# A nanobody against ribosomal-protein-alanine N-acetyltransferase

The target is ribosomal-protein-alanine N-acetyltransferase from Bacillaceae: MSYKFSVMTQKQAETIAFNWHYDDDYSFYDMEADEEDLKEFLDPIARGSSTYAVFNDDDLIGFFSINKVDDQTFDIGLGMRPDLTGKGKGLEFLEEGINFVKAT

The starting nanobody, numbered sequentially along its chain: QVQLQESGGGLVQPGGSLRLSCAASGFTFSTYIMGWFRQAPGKEREFVAASILNALLTNYADSVKGRFTISTDNAKNTVYLQMNSLNSGDTAVYYCAARPPYPVVRNLKTGYDYWGQGTQVTVSS

Folding the sequences together gives this model.
Amino acid sequence: MSYKFSVMTQKQAETIAFNWHYDDDYSFYDMEADEEDLKEFLDPIARGSSTYAVFNDDDLIGFFSINKVDDQTFDIGLGMRPDLTGKGKGLEFLEEGINFVKAT
Amino acid sequence: QVQLQESGGGLVQPGGSLRLSCAASGFTFSTYIMGWFRQAPGKEREFVAASILNALLTNYADSVKGRFTISTDNAKNTVYLQMNSLNSGDTAVYYCAARPPYPVVRNLKTGYDYWGQGTQVTVSS
């Protein structure tokens, strides 16, 4: 299965920030649950060009962010759409994201 | 059941080296984000280093860059921390930690579900 990655648009960021809600015990994963993270995610300059929307067959399934700080240090962020979590897809999602970044 | 067991701590002179090991069981080691943290007496636990996909990608705290190296041996389900050029500021209990890469990773410094009991590193002057 091949995921597609594109630099996240503002509309996609807003969809993820305001519409993605995790189950009660995991609601702290909602972007809205952390005001500082929400602000950064919604700011196109702070989000930059290394935050990607991730698609499967044109369906937005997640996000992936990676910033190279130096040769040994990478900042990474990721999230899967709430309805897709807990279905054994986490490893595939991580591997595809890192492979995409390494290829570019 | 998930278990993490650190080893390799001890007493070392300034400028010396130590290699910490963390043996892991009870999860698919290669898929988890593995981290090292440390806590000095009277201080909050702080992030040291992280390994993603068997150290394909890494992250280091500024205070240890160039001196510490995180690595893995997937066949042994073990993560290592090679610590060189040690100084008194490195004295702490070092903890191994693990977290899955899902559903959300906000950053590599938080969200660790599993922790070892720690190993003491002491750098004597």

Every structure and binding effect described here is computed, not measured.

## The target's 85–90 turn and the CDR2 face

The first design is L56Q/P103E. In CDR2, Leu56 rests on target Ile98 and Lys102; in CDR3, Pro103 touches target Tyr29 and Thr85 and pairs backbones with Met80. The modelled interaction gets stronger, making this the parent for further changes. Gln56 loses the packing but hydrogen-bonds to target Lys102 through its backbone. Glu103 keeps the pairing and hydrogen-bonds to the target backbone from Gly86 to Lys89, a turn whose amides probably cradle the carboxylate.

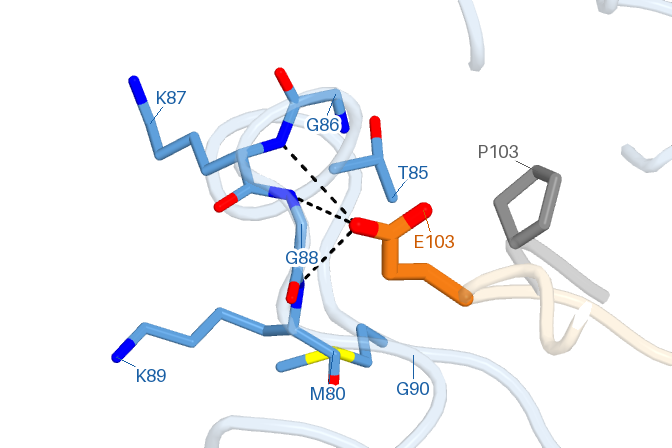
P103E beside target Met80 and Thr85 through Gly90, with the old side chain gray, the new one orange and target residues blue. In every panel, a dashed line is a polar contact in that particular model; the text goes by what most predictions agree on, which may be fewer bonds.

I33W/E103D enlarges a residue touching target Leu94 and shortens the acid in the turn. It is predicted to bind more weakly. Trp33 adds target Ile76, but Asp103 bonds only to Gly86 within the turn, suggesting that reach matters as well as charge.

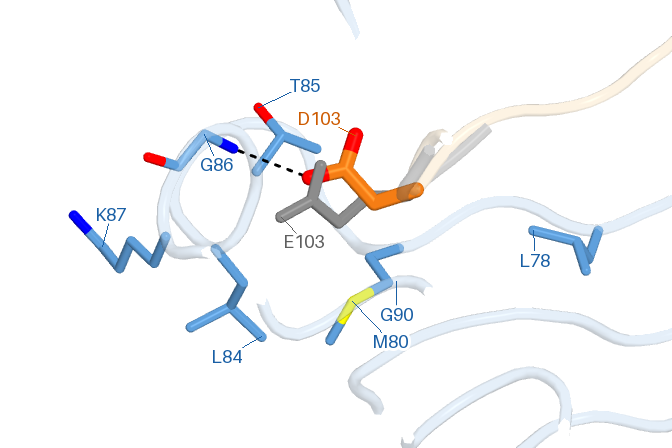
E103D near target Met80, Thr85, Gly86 and Lys87.

L53A/T58S trims Leu53, which lies on the target helix at Leu94, Glu95 and Ile98, and Thr58, which bonds to the backbone of target Gln72 and Phe74. The pair is predicted to impair binding. Ala53 only grazes Ile98 and Ser58 loses the Gln72 bond; either loss could be responsible.

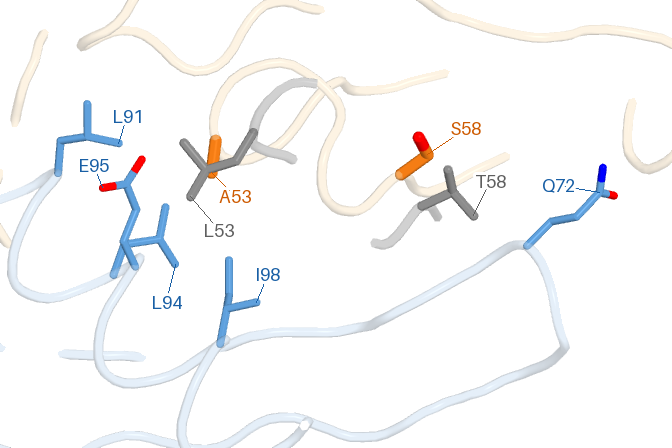
L53A/T58S with target Gln72, Leu94, Glu95 and Ile98.

In L57F/L108I, the first leucine contacts target Phe74 and Ile98, the second Ile76. The modelled interaction weakens. Phe57 adds target Ile66 and Lys102, but Ile108 comes away from Ile76, perhaps because its earlier branching fits less well.

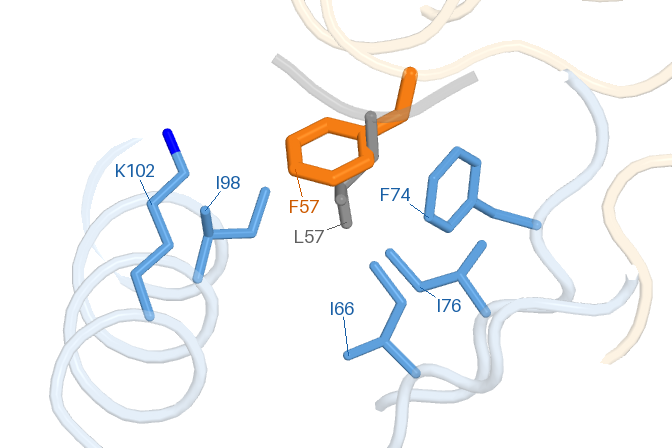
L57F among target Ile66, Phe74, Ile98 and Lys102.

## CDR3 along the target's 74–80 strand

T31R/P101H/V105N replaces Thr31 and Pro101, both on target Leu91, and Val105, which meets target Leu78 through packing and backbone pairing. Predicted binding is much weaker. The nanobody cannot be placed reliably, so a mismatch between polar side chains and those leucines is only a guess.

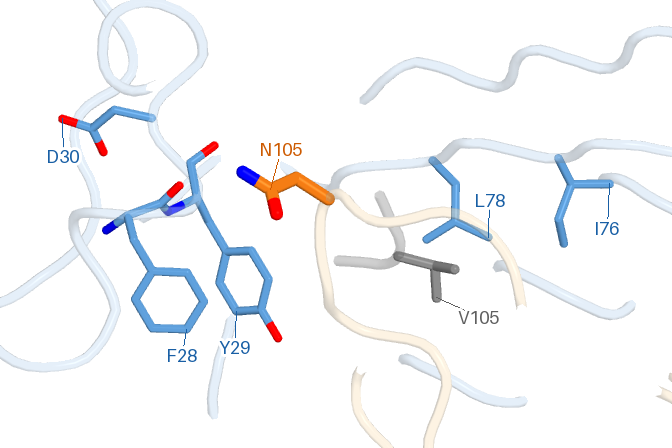
V105N laid onto the parent's pose, near target Tyr29, Ile76 and Leu78.

P101W/E103L/R106F changes Pro101 on target Leu91, Glu103 in the turn, and Arg106, which bonds to target Tyr29's backbone and forms a salt bridge with Asp37. This is predicted to impair binding severely. Trp101 packs broadly, but Leu103 moves to target Tyr22, Tyr26 and Tyr29, and Phe106 cannot form the salt bridge. Added packing apparently cannot replace the polar bonds.

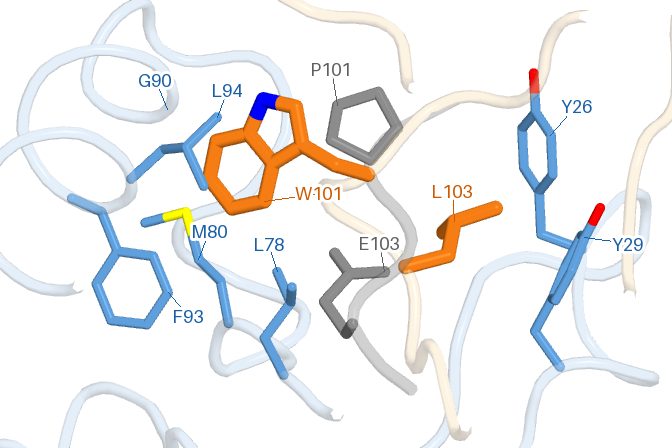
E103L/P101W near target Tyr29, Met80 and Leu94, with the parent laid onto the new pose.

Next, L57F/E103N/N107L alters Leu57 on target Phe74 and Ile98, the turn-bound Glu103, and Asn107, which grazes target Ile76. The modelled interaction gets far weaker. The pose shifts: Leu107 pairs with Ile76, but Asn103 leaves the turn and binder Thr58 loses its hydrogen bonds. A short neutral amide seems a poor substitute for glutamate.

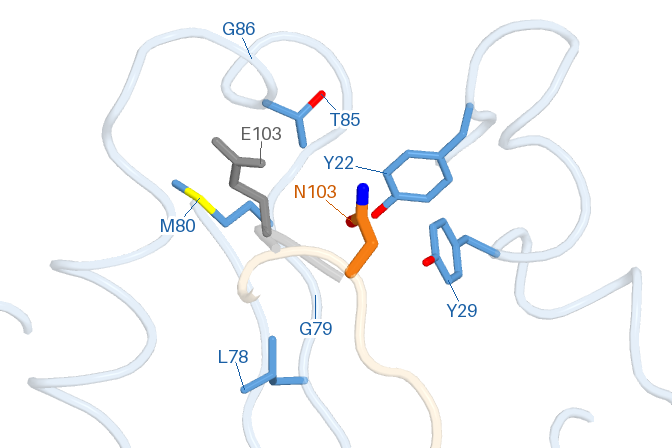
E103N with target Tyr22, Tyr29, Met80 and Gly86.

L53F/Y102K/E103V changes Leu53 on the helix, Glu103 in the turn, and Tyr102, which brushes target Tyr29, Leu78 and Gly90. It is predicted to bind much more weakly. Phe53 loses target Leu94, while the new lysine bonds to Tyr29. Val103 still pairs with target Met80 but lacks the turn bonds, probably the larger cost.

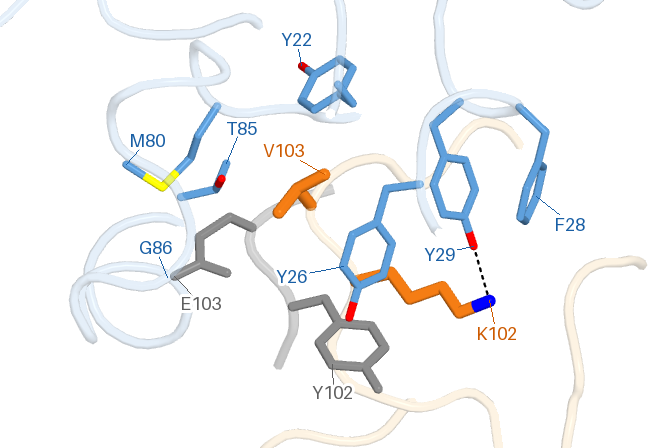
E103V/Y102K near target Tyr22, Tyr29, Met80 and Thr85.

With T31G/V104I, the affected contacts are Thr31 on target Leu91 and Val104 on target Tyr22 and Tyr29. Predicted binding is about the same, and the parent stays. Gly31 nearly loses Leu91 and Ile104 keeps both tyrosines, suggesting some tolerance at these positions.

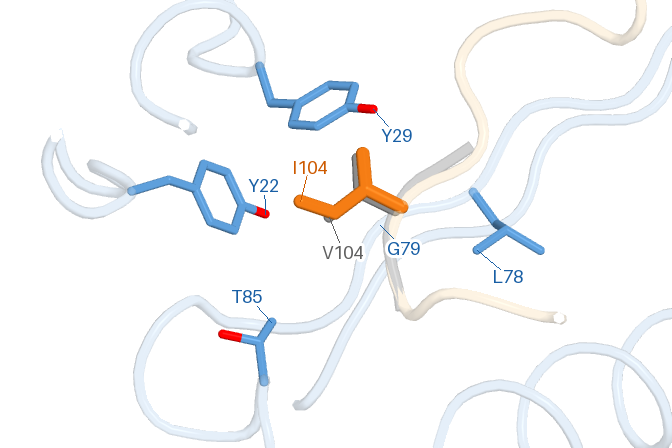
V104I beside target Tyr22 and Tyr29.

T58R/E103M replaces the threonine bonded to target Gln72 and Phe74 and the glutamate in the turn. The modelled interaction weakens sharply. Arg58 loses its bonds, and Met103 settles on target Tyr22 and Tyr29. Length without a carboxylate appears insufficient, though both changes may contribute.

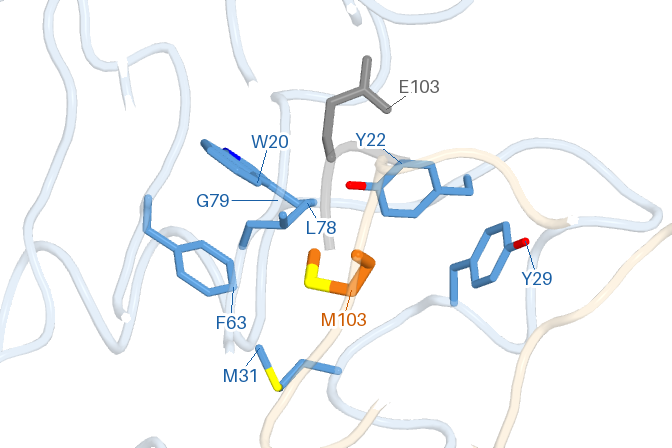
E103M near target Tyr22 and Tyr29, with the parent laid onto the new pose.

Q56L/E103L reverts Gln56, whose backbone bonds to target Lys102, and replaces the turn-bound glutamate. Binding is predicted to be far weaker. Leu56 merely brushes target Ile98, and Leu103 retains only the pairing with Met80, again implicating the lost turn bonds.

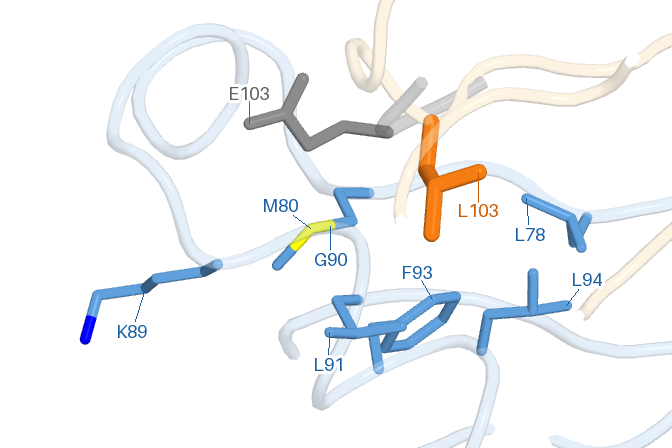
E103L with target Met80, Lys89 and Gly90.

V105M/N107S/T110G changes Val105 on target Leu78, Asn107 at the edge of Ile76, and Thr110, which has no lasting contact. This design is predicted to bind more tightly and becomes the parent. Met105 keeps the backbone pairing and spans both Ile76 and Leu78. Ser107 and Gly110 add no contacts, so methionine's hydrophobic reach is a plausible explanation, though it is not tested alone.

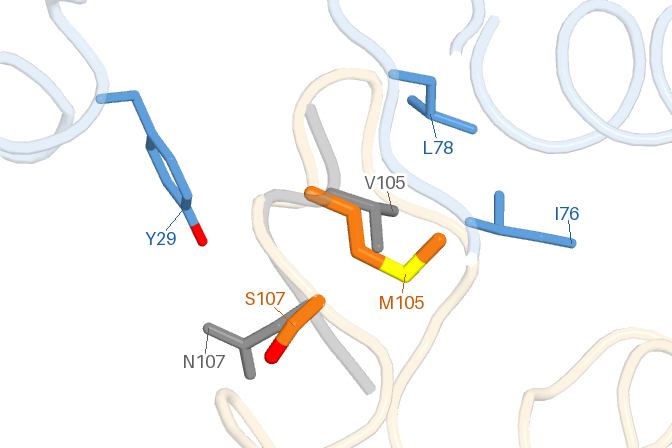
V105M/N107S beside target Tyr29, Ile76 and Leu78.

## The target's Leu94 helix and the surface around Tyr29

L53G/M105V removes the side chain lying on target Leu91, Leu94 and Ile98 and shortens the one spanning Ile76 and Leu78. Together they are predicted to impair binding greatly. Gly53 hardly reaches the helix, Val105 loses Ile76, and binder Glu103 loses some turn bonds. Reduced packing may loosen the wider interface.

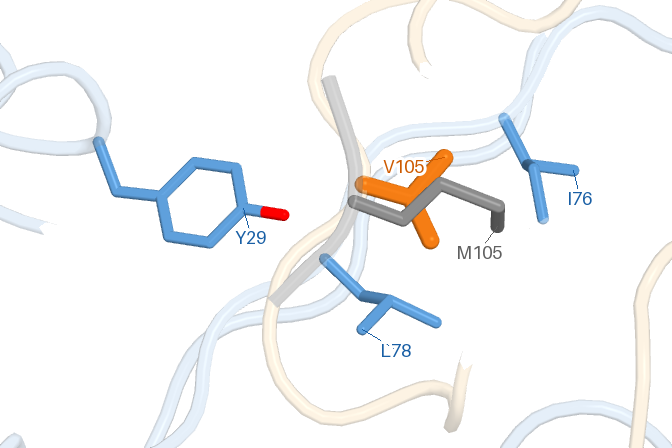
M105V beside target Tyr29, Ile76 and Leu78.

In I52A/Q56V/R106N, Ile52 starts on target Ile76 and Leu94, Gln56 grazes the helix, and Arg106 bonds to target Tyr29, Asp30 and Asp37. The modelled interaction gets weaker. Ala52 scarcely meets Leu94, Val56 remains peripheral, and Asn106 only rests on Tyr29. Lost packing and the missing salt bridge probably both count.

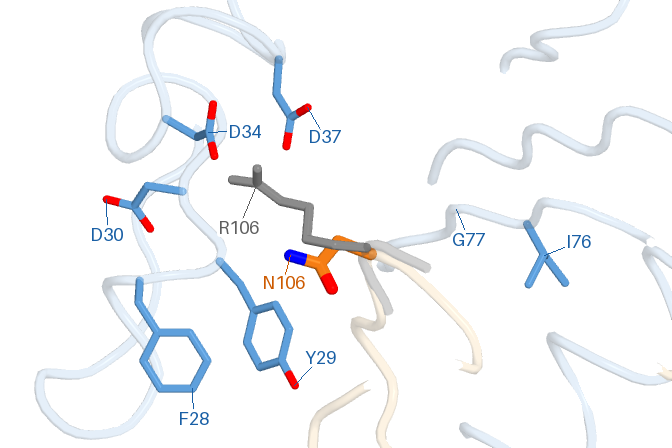
R106N near target Tyr29, Asp30 and Asp37.

F29V/I52V/K109R shortens Ile52, on target Ile76 and Leu94, and changes binder Phe29 and Lys109, neither in stable contact. It is predicted to improve binding and is carried forward. Val52 sits on target Leu94 and Ile98, while binder Leu57 picks up Ile76. Val29 stays out of contact, and Arg109 brushes target Asp75, whose hydrogen bond passes from binder Asn59 to Ser107. Repacking may help, but the contacts single out no cause.

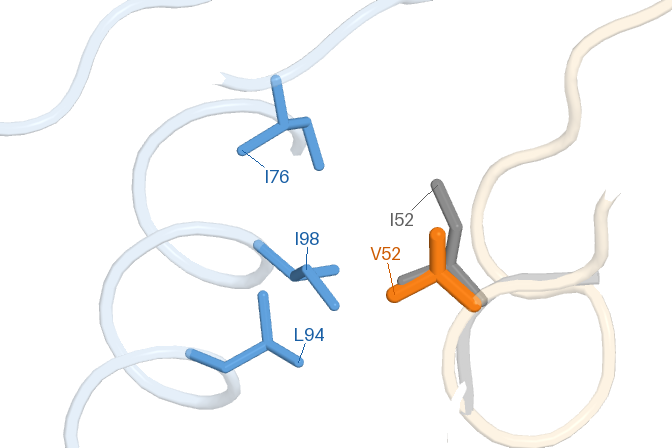
I52V among target Ile76, Leu94 and Ile98.

E103Y/R106D/S107K replaces Glu103 in the turn, Arg106 on target Asp37 and the Phe28–Asp30 backbone, and Ser107 on target Asp75. Predicted binding weakens greatly. In a shifted pose, Tyr103 leaves the turn, Lys107 loses the Asp75 bond, and Asp106 lies near Asp37, where like charges probably repel.

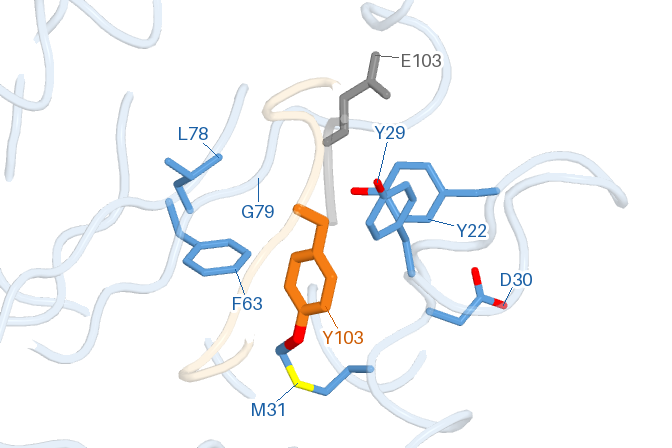
E103Y near target Tyr22 and Tyr29, with the parent laid onto the new pose.

L53I/R106Y changes the leucine covering target Leu91, Leu94, Glu95 and Ile98 and the arginine bridging to Asp37. The design is predicted to bind more weakly. Ile53 keeps only Leu94 and Ile98. Tyr106 bonds to target Tyr29 and adds packing on Met31 and Phe63, apparently too little to offset the lost salt bridge and helix coverage.

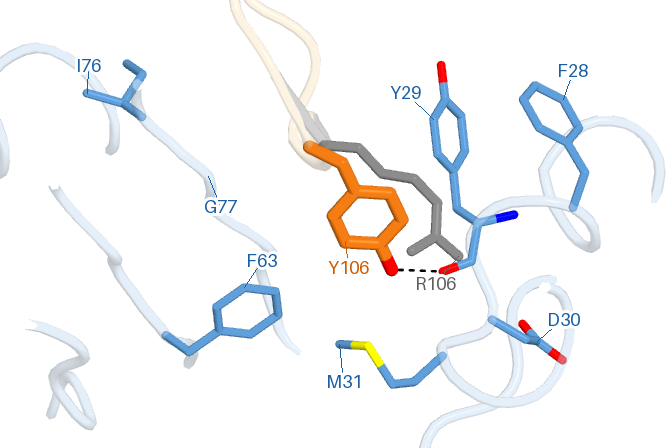
R106Y with target Tyr29, Met31 and Phe63.

V52I/E103I alters the valine on target Leu94 and Ile98 and the glutamate in the turn. The modelled interaction becomes much weaker. Ile52 switches to target Ile76; Ile103 keeps the Met80 pairing but cannot hydrogen-bond to the turn, likely the main loss.

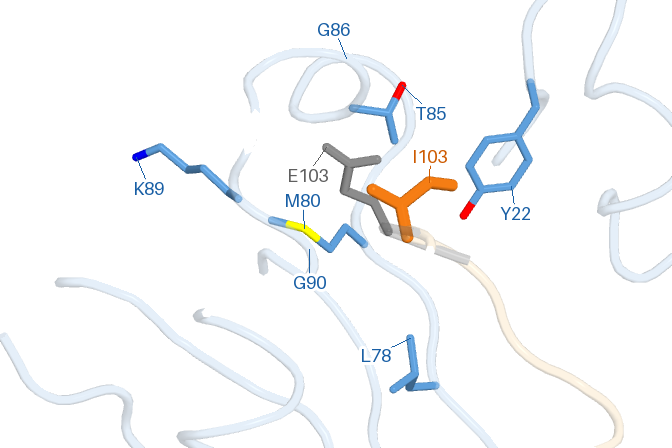
E103I near target Tyr22, Met80, Thr85 and Gly86.

## The whole interface

The best design carries F29V/I52V/L56Q/P103E/V105M/N107S/K109R/T110G and is predicted to bind far more tightly than the starting nanobody, with a confidently modelled interface.

Its sequence is: QVQLQESGGGLVQPGGSLRLSCAASGFTVSTYIMGWFRQAPGKEREFVAASVLNAQLTNYADSVKGRFTISTDNAKNTVYLQMNSLNSGDTAVYYCAARPPYEVMRSLRGGYDYWGQGTQVTVSS

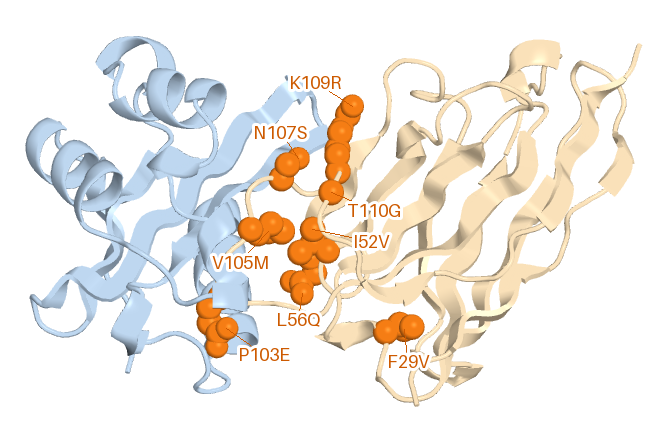
The final complex, with the target pale blue, the binder pale orange and side chains that differ from the start as orange spheres.

The predictions favor glutamate at binder position 103, with the reach and charge to engage the target's Gly86–Lys89 backbone. Every design replacing it fares worse, although always alongside other changes. They also favor arginine at 106, against target Asp37 and the backbone around Tyr29.

Elsewhere, the preferred binder packs Val52, Leu53 and Leu57 on the target helix, valine or isoleucine at 104 on target Tyr22 and Tyr29, and Met105 and Leu108 on the target strand. Binder Thr58 and Met105 also pair backbones with that strand.

The changes to avoid, on these predictions, are shrinking binder Leu53, placing an acid near target Asp37, and trading the polar bonds at binder positions 103 and 106 for hydrophobic bulk.